Student: The target is dephospho-CoA kinase: MLHILCGKIASGKSTLSAKLAQQPMTIVISEDQWLAHLYADEMKTVSDYIFCSSKLRNAMEPHLIALLKAGLSVVLDFPANTIANREWMKSIIDITAADHRLHFIDVPDEVCLTRLRLRNQSGTHNFSATDEQFALITRYFVAPRKEEGFNIVLHN
The starting nanobody is: EVQLLESGGGLVQPGGSLRLSCAASGRTDGINVMAWFRQAPGKERELVSEILNDGRTYYADSVKGRFTISRDNSKNTLYLQMNSLKPEDTAVYYCNAKFIGGGLIDDYWGQGTLVTVSS

A model of the two together, with the target as the first chain:
Amino acid sequence: MLHILCGKIASGKSTLSAKLAQQPMTIVISEDQWLAHLYADEMKTVSDYIFCSSKLRNAMEPHLIALLKAGLSVVLDFPANTIANREWMKSIIDITAADHRLHFIDVPDEVCLTRLRLRNQSGTHNFSATDEQFALITRYFVAPRKEEGFNIVLHN
Amino acid sequence: EVQLLESGGGLVQPGGSLRLSCAASGRTDGINVMAWFRQAPGKERELVSEILNDGRTYYADSVKGRFTISRDNSKNTLYLQMNSLKPEDTAVYYCNAKFIGGGLIDDYWGQGTLVTVSS
Repeated sequence: MLHILCGKIASGKSTLSAKLAQQPMTIVISEDQWLAHLYADEMKTVSDYIFCSSKLRNAMEPHLIALLKAGLSVVLDFPANTIANREWMKSIIDITAADHRLHFIDVPDEVCLTRLRLRNQSGTHNFSATDEQFALITRYFVAPRKEEGFNIVLHN
Repeated sequence: EVQLLESGGGLVQPGGSLRLSCAASGRTDGINVMAWFRQAPGKERELVSEILNDGRTYYADSVKGRFTISRDNSKNTLYLQMNSLKPEDTAVYYCNAKFIGGGLIDDYWGQGTLVTVSS
């Protein structure tokens, strides 16, 4: 079983990921953890992140295929908020013929923004700068569409 | 590092046309958004148009139907076709490129190109 998580910043993806990981024979593969281990000192800019993330996906693709064919369930904690993100994940599903769930955490923008503000208060950050980042990043969010061919599970 | 170089500005009569170009160089792989902004004298810089790497476009209401944004990914070049120009379109036009990833945004700006619409 491949689990894919789609949702806006602060929508609850981490909570759902942890819940899914409690299932038998289930592992989490986290982009952030792998990038931190491989590239922490090499990622200064967003362009560095994009480059390092591309290399990680190339390395992880054969590993994901092998894990799914071995009968493991995987929570793939990689970005899945654009059509291009999901096309890569769909290719892995198609190669393996694995069962999958695209978990769409459909939370209104205002709820996500409120949760983000609360998270930032604990970190002593400027709210106005964070609100601007939320708005810009949210413009890139593309809700999953039926024609993409995923088994979509709606949350909230 | 990304470098942006605008060209194609100039003096044009009302009703005329201009085509702006923006050549991107350096680390251009993964640019998520390219955009045109403009700043008229005494005004704040404003978004004119943008094009996302998935082809989606946005136009400010003041330019809809008159301006067309396009991108040639093979040449890393952004274009703005400006038709039916009006005196209120007079501004310095800036090219902008954004990288978006990991919950972060990086912006890069060109030097600007002057467009003057005057009879």

Tutor: All structures and outcomes here are computed, so every verdict on binding is a prediction rather than a measurement.

Student: Numbering each chain sequentially, the first round changes the binder's N to D at position 32 and G to Q at position 102. What happens?

Tutor: Computed binding goes down. Originally, N32 in CDR1 rests against the target's Y140, and G102 in CDR3 grazes the target's Y49. The variant has no reliable placement, so I can't tell which replacement is responsible.

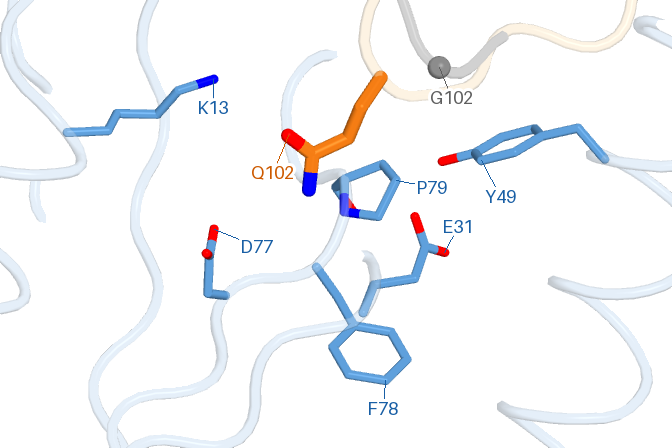
G to Q at position 102 near the target's K13, E31 and Y49, with the old side chain gray, the new one orange and target residues blue. Here and below, any dashes link polar atoms that lie close in one sampled model; the discussion ignores those that don't recur across predictions.

Student: What about V to L at position 33 with D to T at position 106?

Tutor: The predicted effect is strongly negative. V33 in CDR1 lies against the target's Y140, while D106 in CDR3 touches the target's V46 and hydrogen-bonds to its backbone. Leucine adds bulk and threonine removes a charge, but without a trustworthy pose either could be the cause.

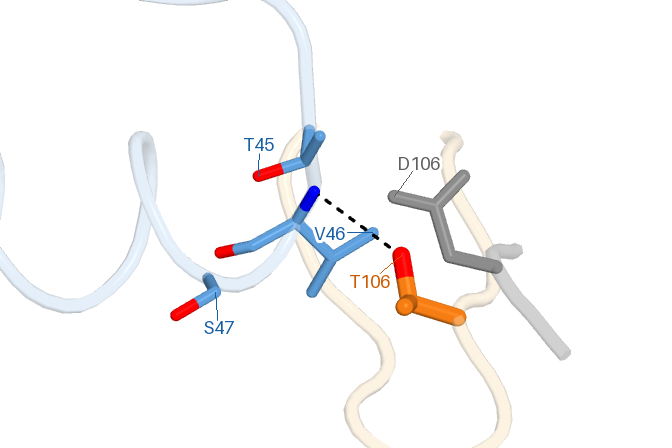
D to T at position 106, beside the target's T45, V46 and S47.

Student: And L to R at position 104?

Tutor: That is predicted to improve binding. This CDR3 leucine only skims the target's V46 and I137. Arginine leans on V46 and hydrogen-bonds to the backbone of the target's K44, so its long stem and polar tip probably both find a use. This design becomes the template.

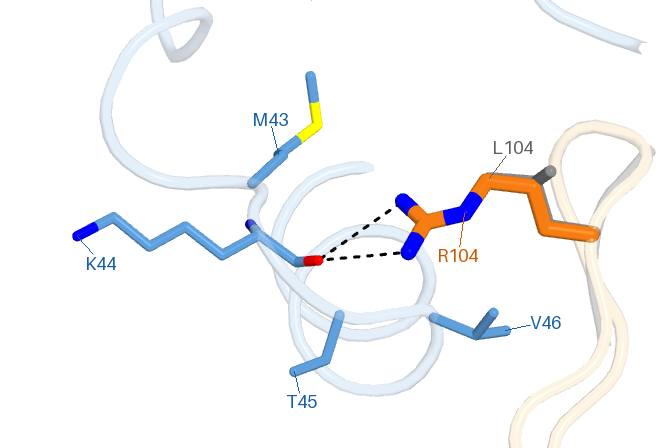
L to R at position 104, with the target's K44 and V46.

Student: How does G to S at position 101 fare?

Tutor: Computed binding falls sharply. The CDR3 glycine brushes the target's V46 and Y49. Serine makes firmer contact with the target's Y49 and I50, but the binder's R104 loses its backbone hydrogen bond. Perhaps serine nudges the loop while offering too little in return.

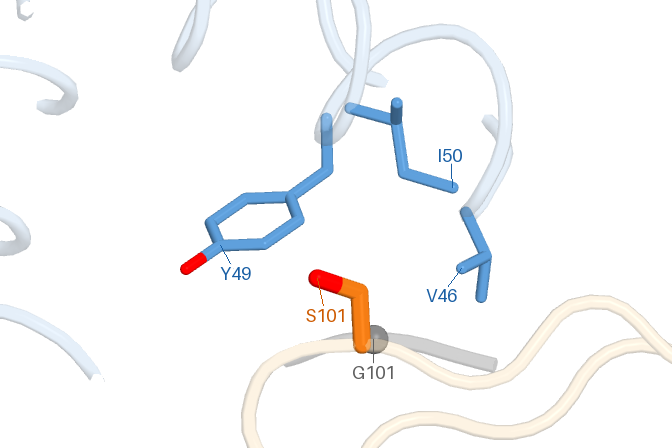
G to S at position 101, near the target's V46, Y49 and I50.

Student: Next is R to G at position 27.

Tutor: It is predicted to diminish binding. In the template, this CDR1 arginine hydrogen-bonds to the target's S47 and forms a salt bridge with its D48. Glycine has no side chain to do either and hardly reaches S47, which likely explains the loss.

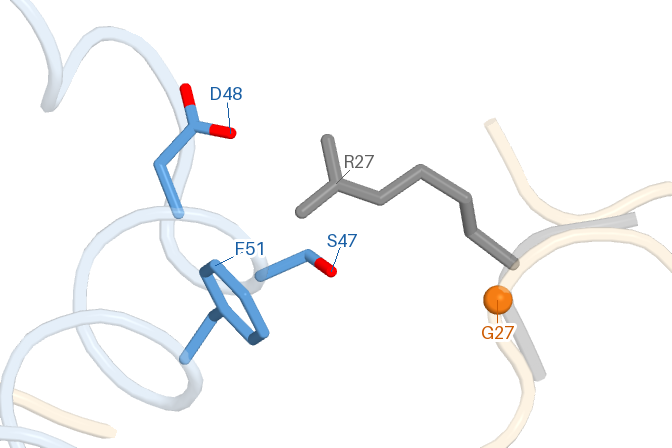
R to G at position 27, facing the target's S47 and D48.

Student: What does F to Q at position 99 do?

Tutor: It is predicted to be neutral. F99 in CDR3 covers the target's V46, S47 and I50. Glutamine keeps the V46 contact and hydrogen-bonds to S47. The binder's R27 also gains a bond to the S47 backbone, while its I105 leaves the target's Q133. Polar gains may offset lost packing, and the template keeps F99.

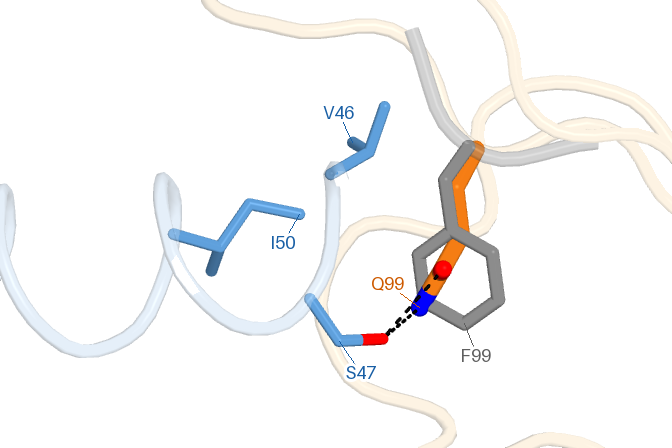
F to Q at position 99, with the target's V46, S47 and I50.

Student: And V to W at position 33?

Tutor: Computed binding stays about level. In this template V33 has no consistent partner, whereas tryptophan reaches the target's L136 and R139. There is evidently room for a large ring, but the contacts don't explain why it earns nothing. Valine stays.

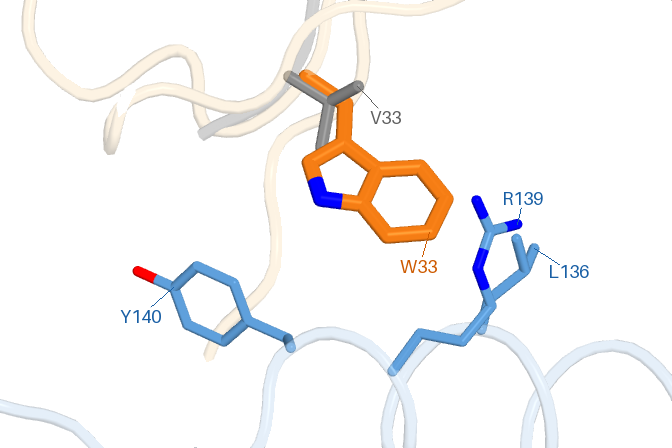
V to W at position 33, near the target's L136, R139 and Y140.

Student: What comes of E to A at position 50?

Tutor: The replacement is predicted to be highly deleterious. E50 in CDR2 forms a salt bridge with the target's R139. Alanine cannot, and the complex no longer settles into a credible pose, suggesting that this charge pair anchors the binder.

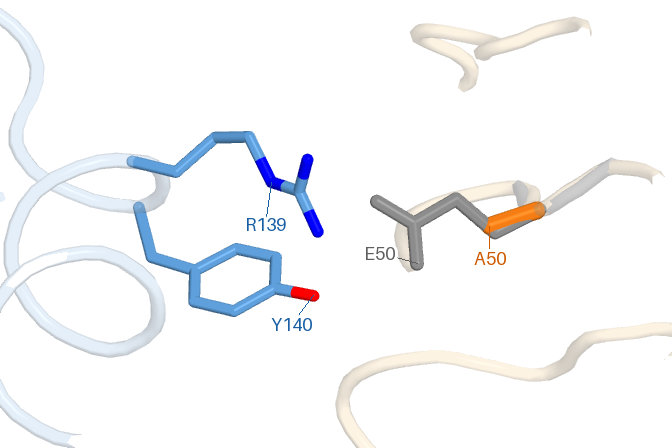
E to A at position 50, with the variant laid onto the earlier design's pose beside the target's R139 and Y140.

Student: How about R to E at position 27?

Tutor: The predicted effect is negative. The arginine's bonds to the target's S47 and D48 give way to a faint touch on S47. Glutamate could repel D48, but glycine is also unfavorable here, so losing arginine's interactions may be explanation enough.

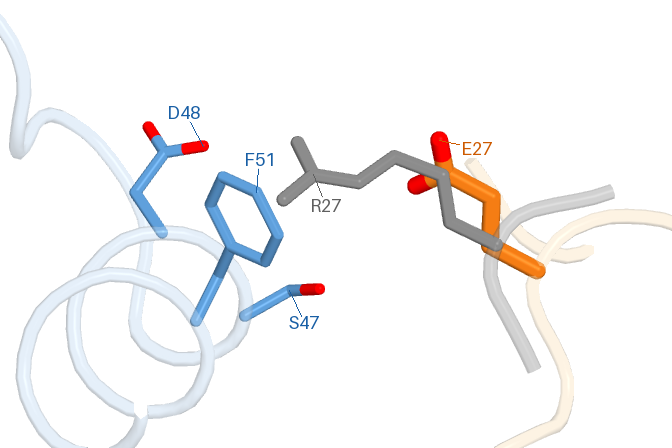
R to E at position 27, facing the target's S47 and D48.

Student: The next round pairs G to R at position 30 with G to D at position 101.

Tutor: Computed binding drops steeply. G30 in CDR1 just brushes the target's I50, and G101 its V46 and Y49. Both replacements put a charge where there was no side chain, but the variant's placement is too uncertain to show which is the problem.

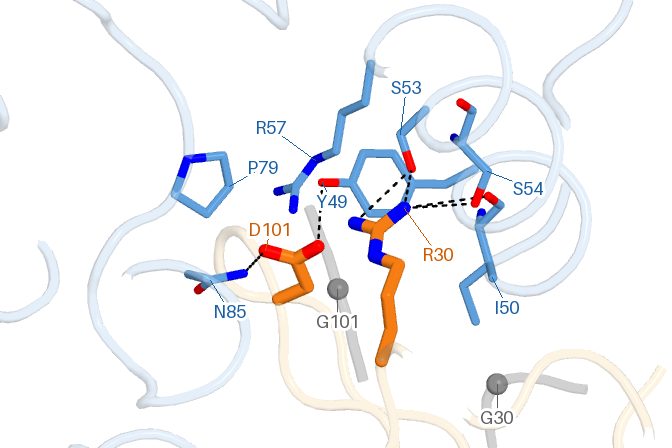
G to R at position 30 and G to D at position 101, near the target's Y49, I50, S53 and R57.

Student: What about R to I at position 104 with I to M at position 105?

Tutor: Together they are predicted to impair binding severely. Isoleucine cannot reproduce R104's hydrogen bond to the target's K44 backbone. Methionine is more flexible than I105, which nestles against the target's Q133, L136 and I137. Either might matter, and no dependable pose emerges.

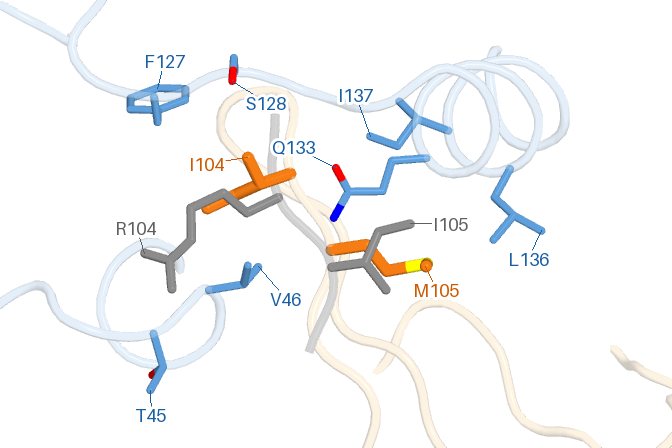
R to I at position 104 and I to M at position 105, with the target's V46, Q133, L136 and I137.

Student: And N to T at position 32 with D to E at position 107?

Tutor: Computed binding goes up. In this template N32 only grazes the target's I50, as does the threonine. D107 in CDR3 has no regular partner, and glutamate merely skims the target's L136. Elsewhere, the binder's E50 gains a hydrogen bond and packing with the target's Y140, while the binder's R56 loses its bond to the target's R139 backbone. The benefit may be indirect, and both replacements enter the template.

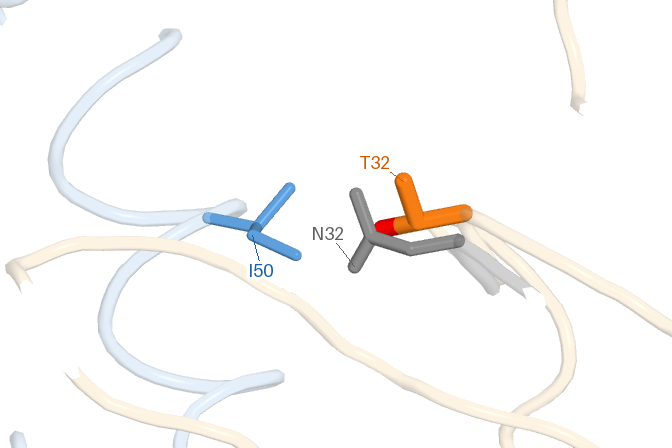
N to T at position 32, beside the target's I50.

Student: Now G to Y at position 101 and G to D at position 103?

Tutor: The pair is predicted to boost binding. Both glycines make only glancing contact. Y101 hydrogen-bonds to the target's E31, S53 and R57 and fits against its E31, I50, S53 and P79, while D103 meets the target's I9 and F127. The binder's R104 trades its K44 bond for a salt bridge with the target's D32 and contact with its Y49, and the binder's R27 loses its hydrogen bond.

A ring tipped with a hydroxyl plausibly suits this partly polar site, reaching partners that serine cannot. Still, the credit is shared, and both replacements join the template.

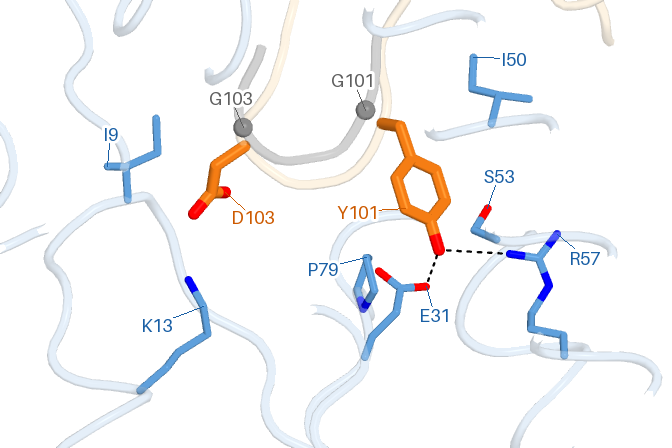
G to Y at position 101 and G to D at position 103, among the target's I9, E31, I50, S53 and R57.

Student: What does E to A at position 50 do in this template?

Tutor: Again the predicted effect is strongly negative. Alanine gives up the bonds to the target's R139 and Y140 and touches its L136 instead. The pose shifts: the binder's V33 and I105 lose packing, while its T32, L47 and R56 find new contacts. These apparently cannot make up for the glutamate.

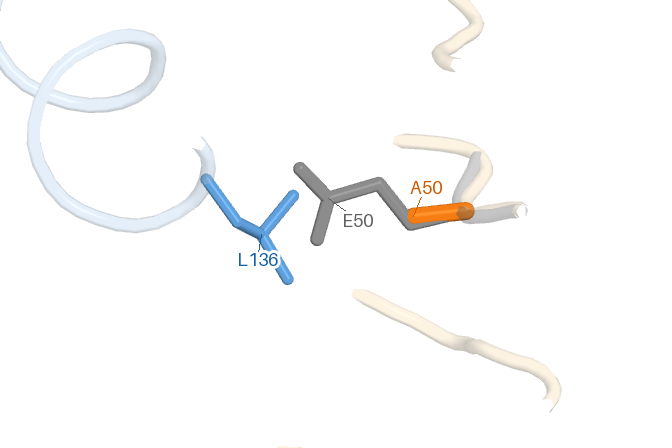
E to A at position 50, with the old binder laid onto the new pose near the target's L136.

Student: How about I to N at position 105 with D to W at position 106?

Tutor: Computed binding goes down a long way. Asparagine scarcely engages the target's Q133, L136 and I137, a largely nonpolar patch that isoleucine covers. Tryptophan lies against the target's V46 and Y49 but loses aspartate's backbone hydrogen bond. Despite some new packing elsewhere, the binder also loses R27's salt bridge and E50's hydrogen bond, so the damage seems to spread.

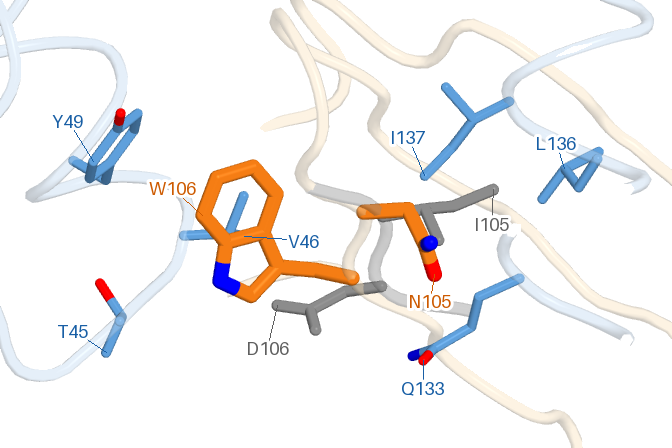
I to N at position 105 and D to W at position 106, with the target's V46, Y49, L136 and I137.

Student: And R to N at position 27 with Y to V at position 101?

Tutor: They are predicted to diminish binding greatly. Asparagine loses the salt bridge to the target's D48. Valine touches the target's V46, Y49 and I50 but makes none of tyrosine's hydrogen bonds. Both losses probably contribute.

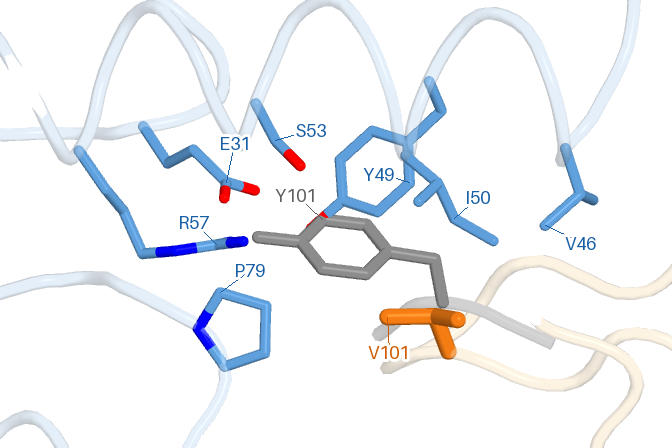
Y to V at position 101, with the target's E31, I50, S53 and R57.

Student: What about Y to A at position 101 with R to E at position 104?

Tutor: That is predicted to be very deleterious. Alanine contacts only the target's Y49 and I50. Glutamate loses arginine's salt bridge with the target's D32 and its packing against V46, Y49 and F127, just skimming V46 and I137. Both sets of polar bonds vanish together, so I can't divide the blame.

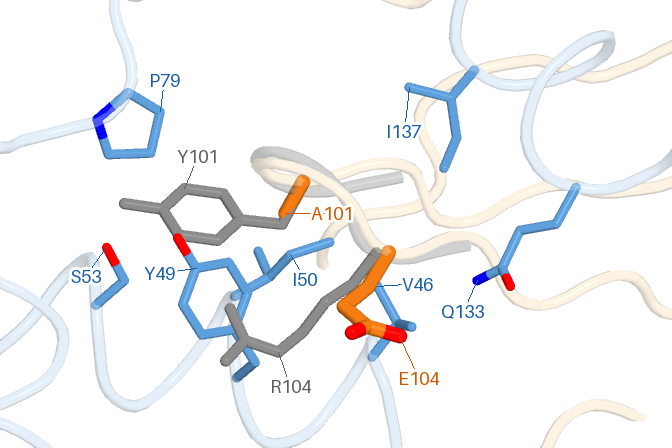
Y to A at position 101 and R to E at position 104, near the target's V46, Y49, I50 and I137.

Student: And D to W at position 103?

Tutor: Computed binding is essentially unchanged. Aspartate touches the target's I9 and F127, whereas tryptophan spreads over its K8, I9, N81, I137 and F141. The binder's G102 gains a backbone hydrogen bond to N81, though its I105 leaves the target's Q133. The contacts don't explain the lack of gain, but an acid seems dispensable here. The template keeps D103.

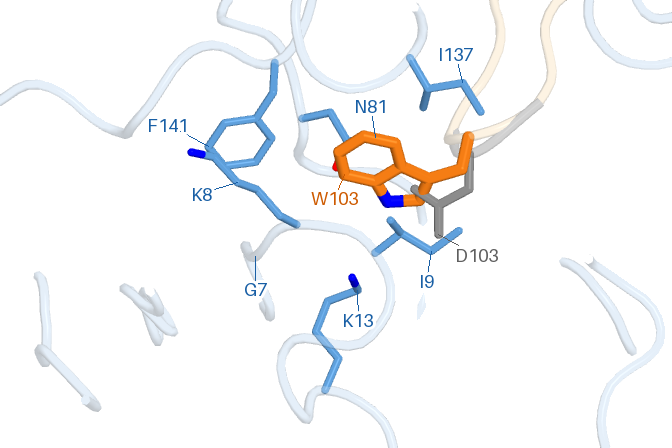
D to W at position 103, among the target's K8, I9, N81, I137 and F141.

Student: Which design is best overall?

Tutor: The one carrying T32, Y101, D103, R104 and E107. It has a confidently modelled interface and is predicted to bind far better than the start: EVQLLESGGGLVQPGGSLRLSCAASGRTDGITVMAWFRQAPGKERELVSEILNDGRTYYADSVKGRFTISRDNSKNTLYLQMNSLKPEDTAVYYCNAKFIYGDRIDEYWGQGTLVTVSS

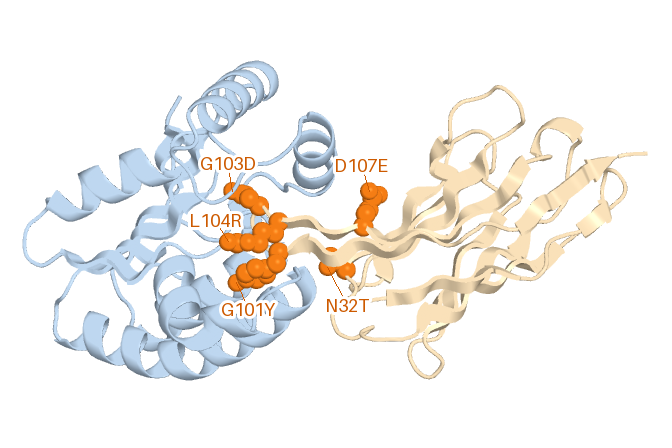
The whole final complex, with the target pale blue, the binder pale orange and side chains that differ from the start as orange spheres.

Student: So what does this target want from a binder?

Tutor: The predictions favor charges that meet their opposites: the binder's E50 with the target's R139, R27 with D48, and R104 with D32. Position 50 has the firmest evidence, since its replacement alone is costly in both templates tested.

In CDR3 they favor tyrosine at 101, reaching the target's E31, S53 and R57; isoleucine at 105, against its L136 and I137; and aspartate at 106, bonding to its V46 backbone, though support for these comes from paired replacements. The binder's V33, K98 and I100 meet the target's Y140. Position 99 accepts phenylalanine or glutamine, and 33 and 103 take tryptophan without predicted gain.

They argue against stripping or reversing the paired charges, putting serine or other short side chains in place of Y101, and adding bulk just to make more contact.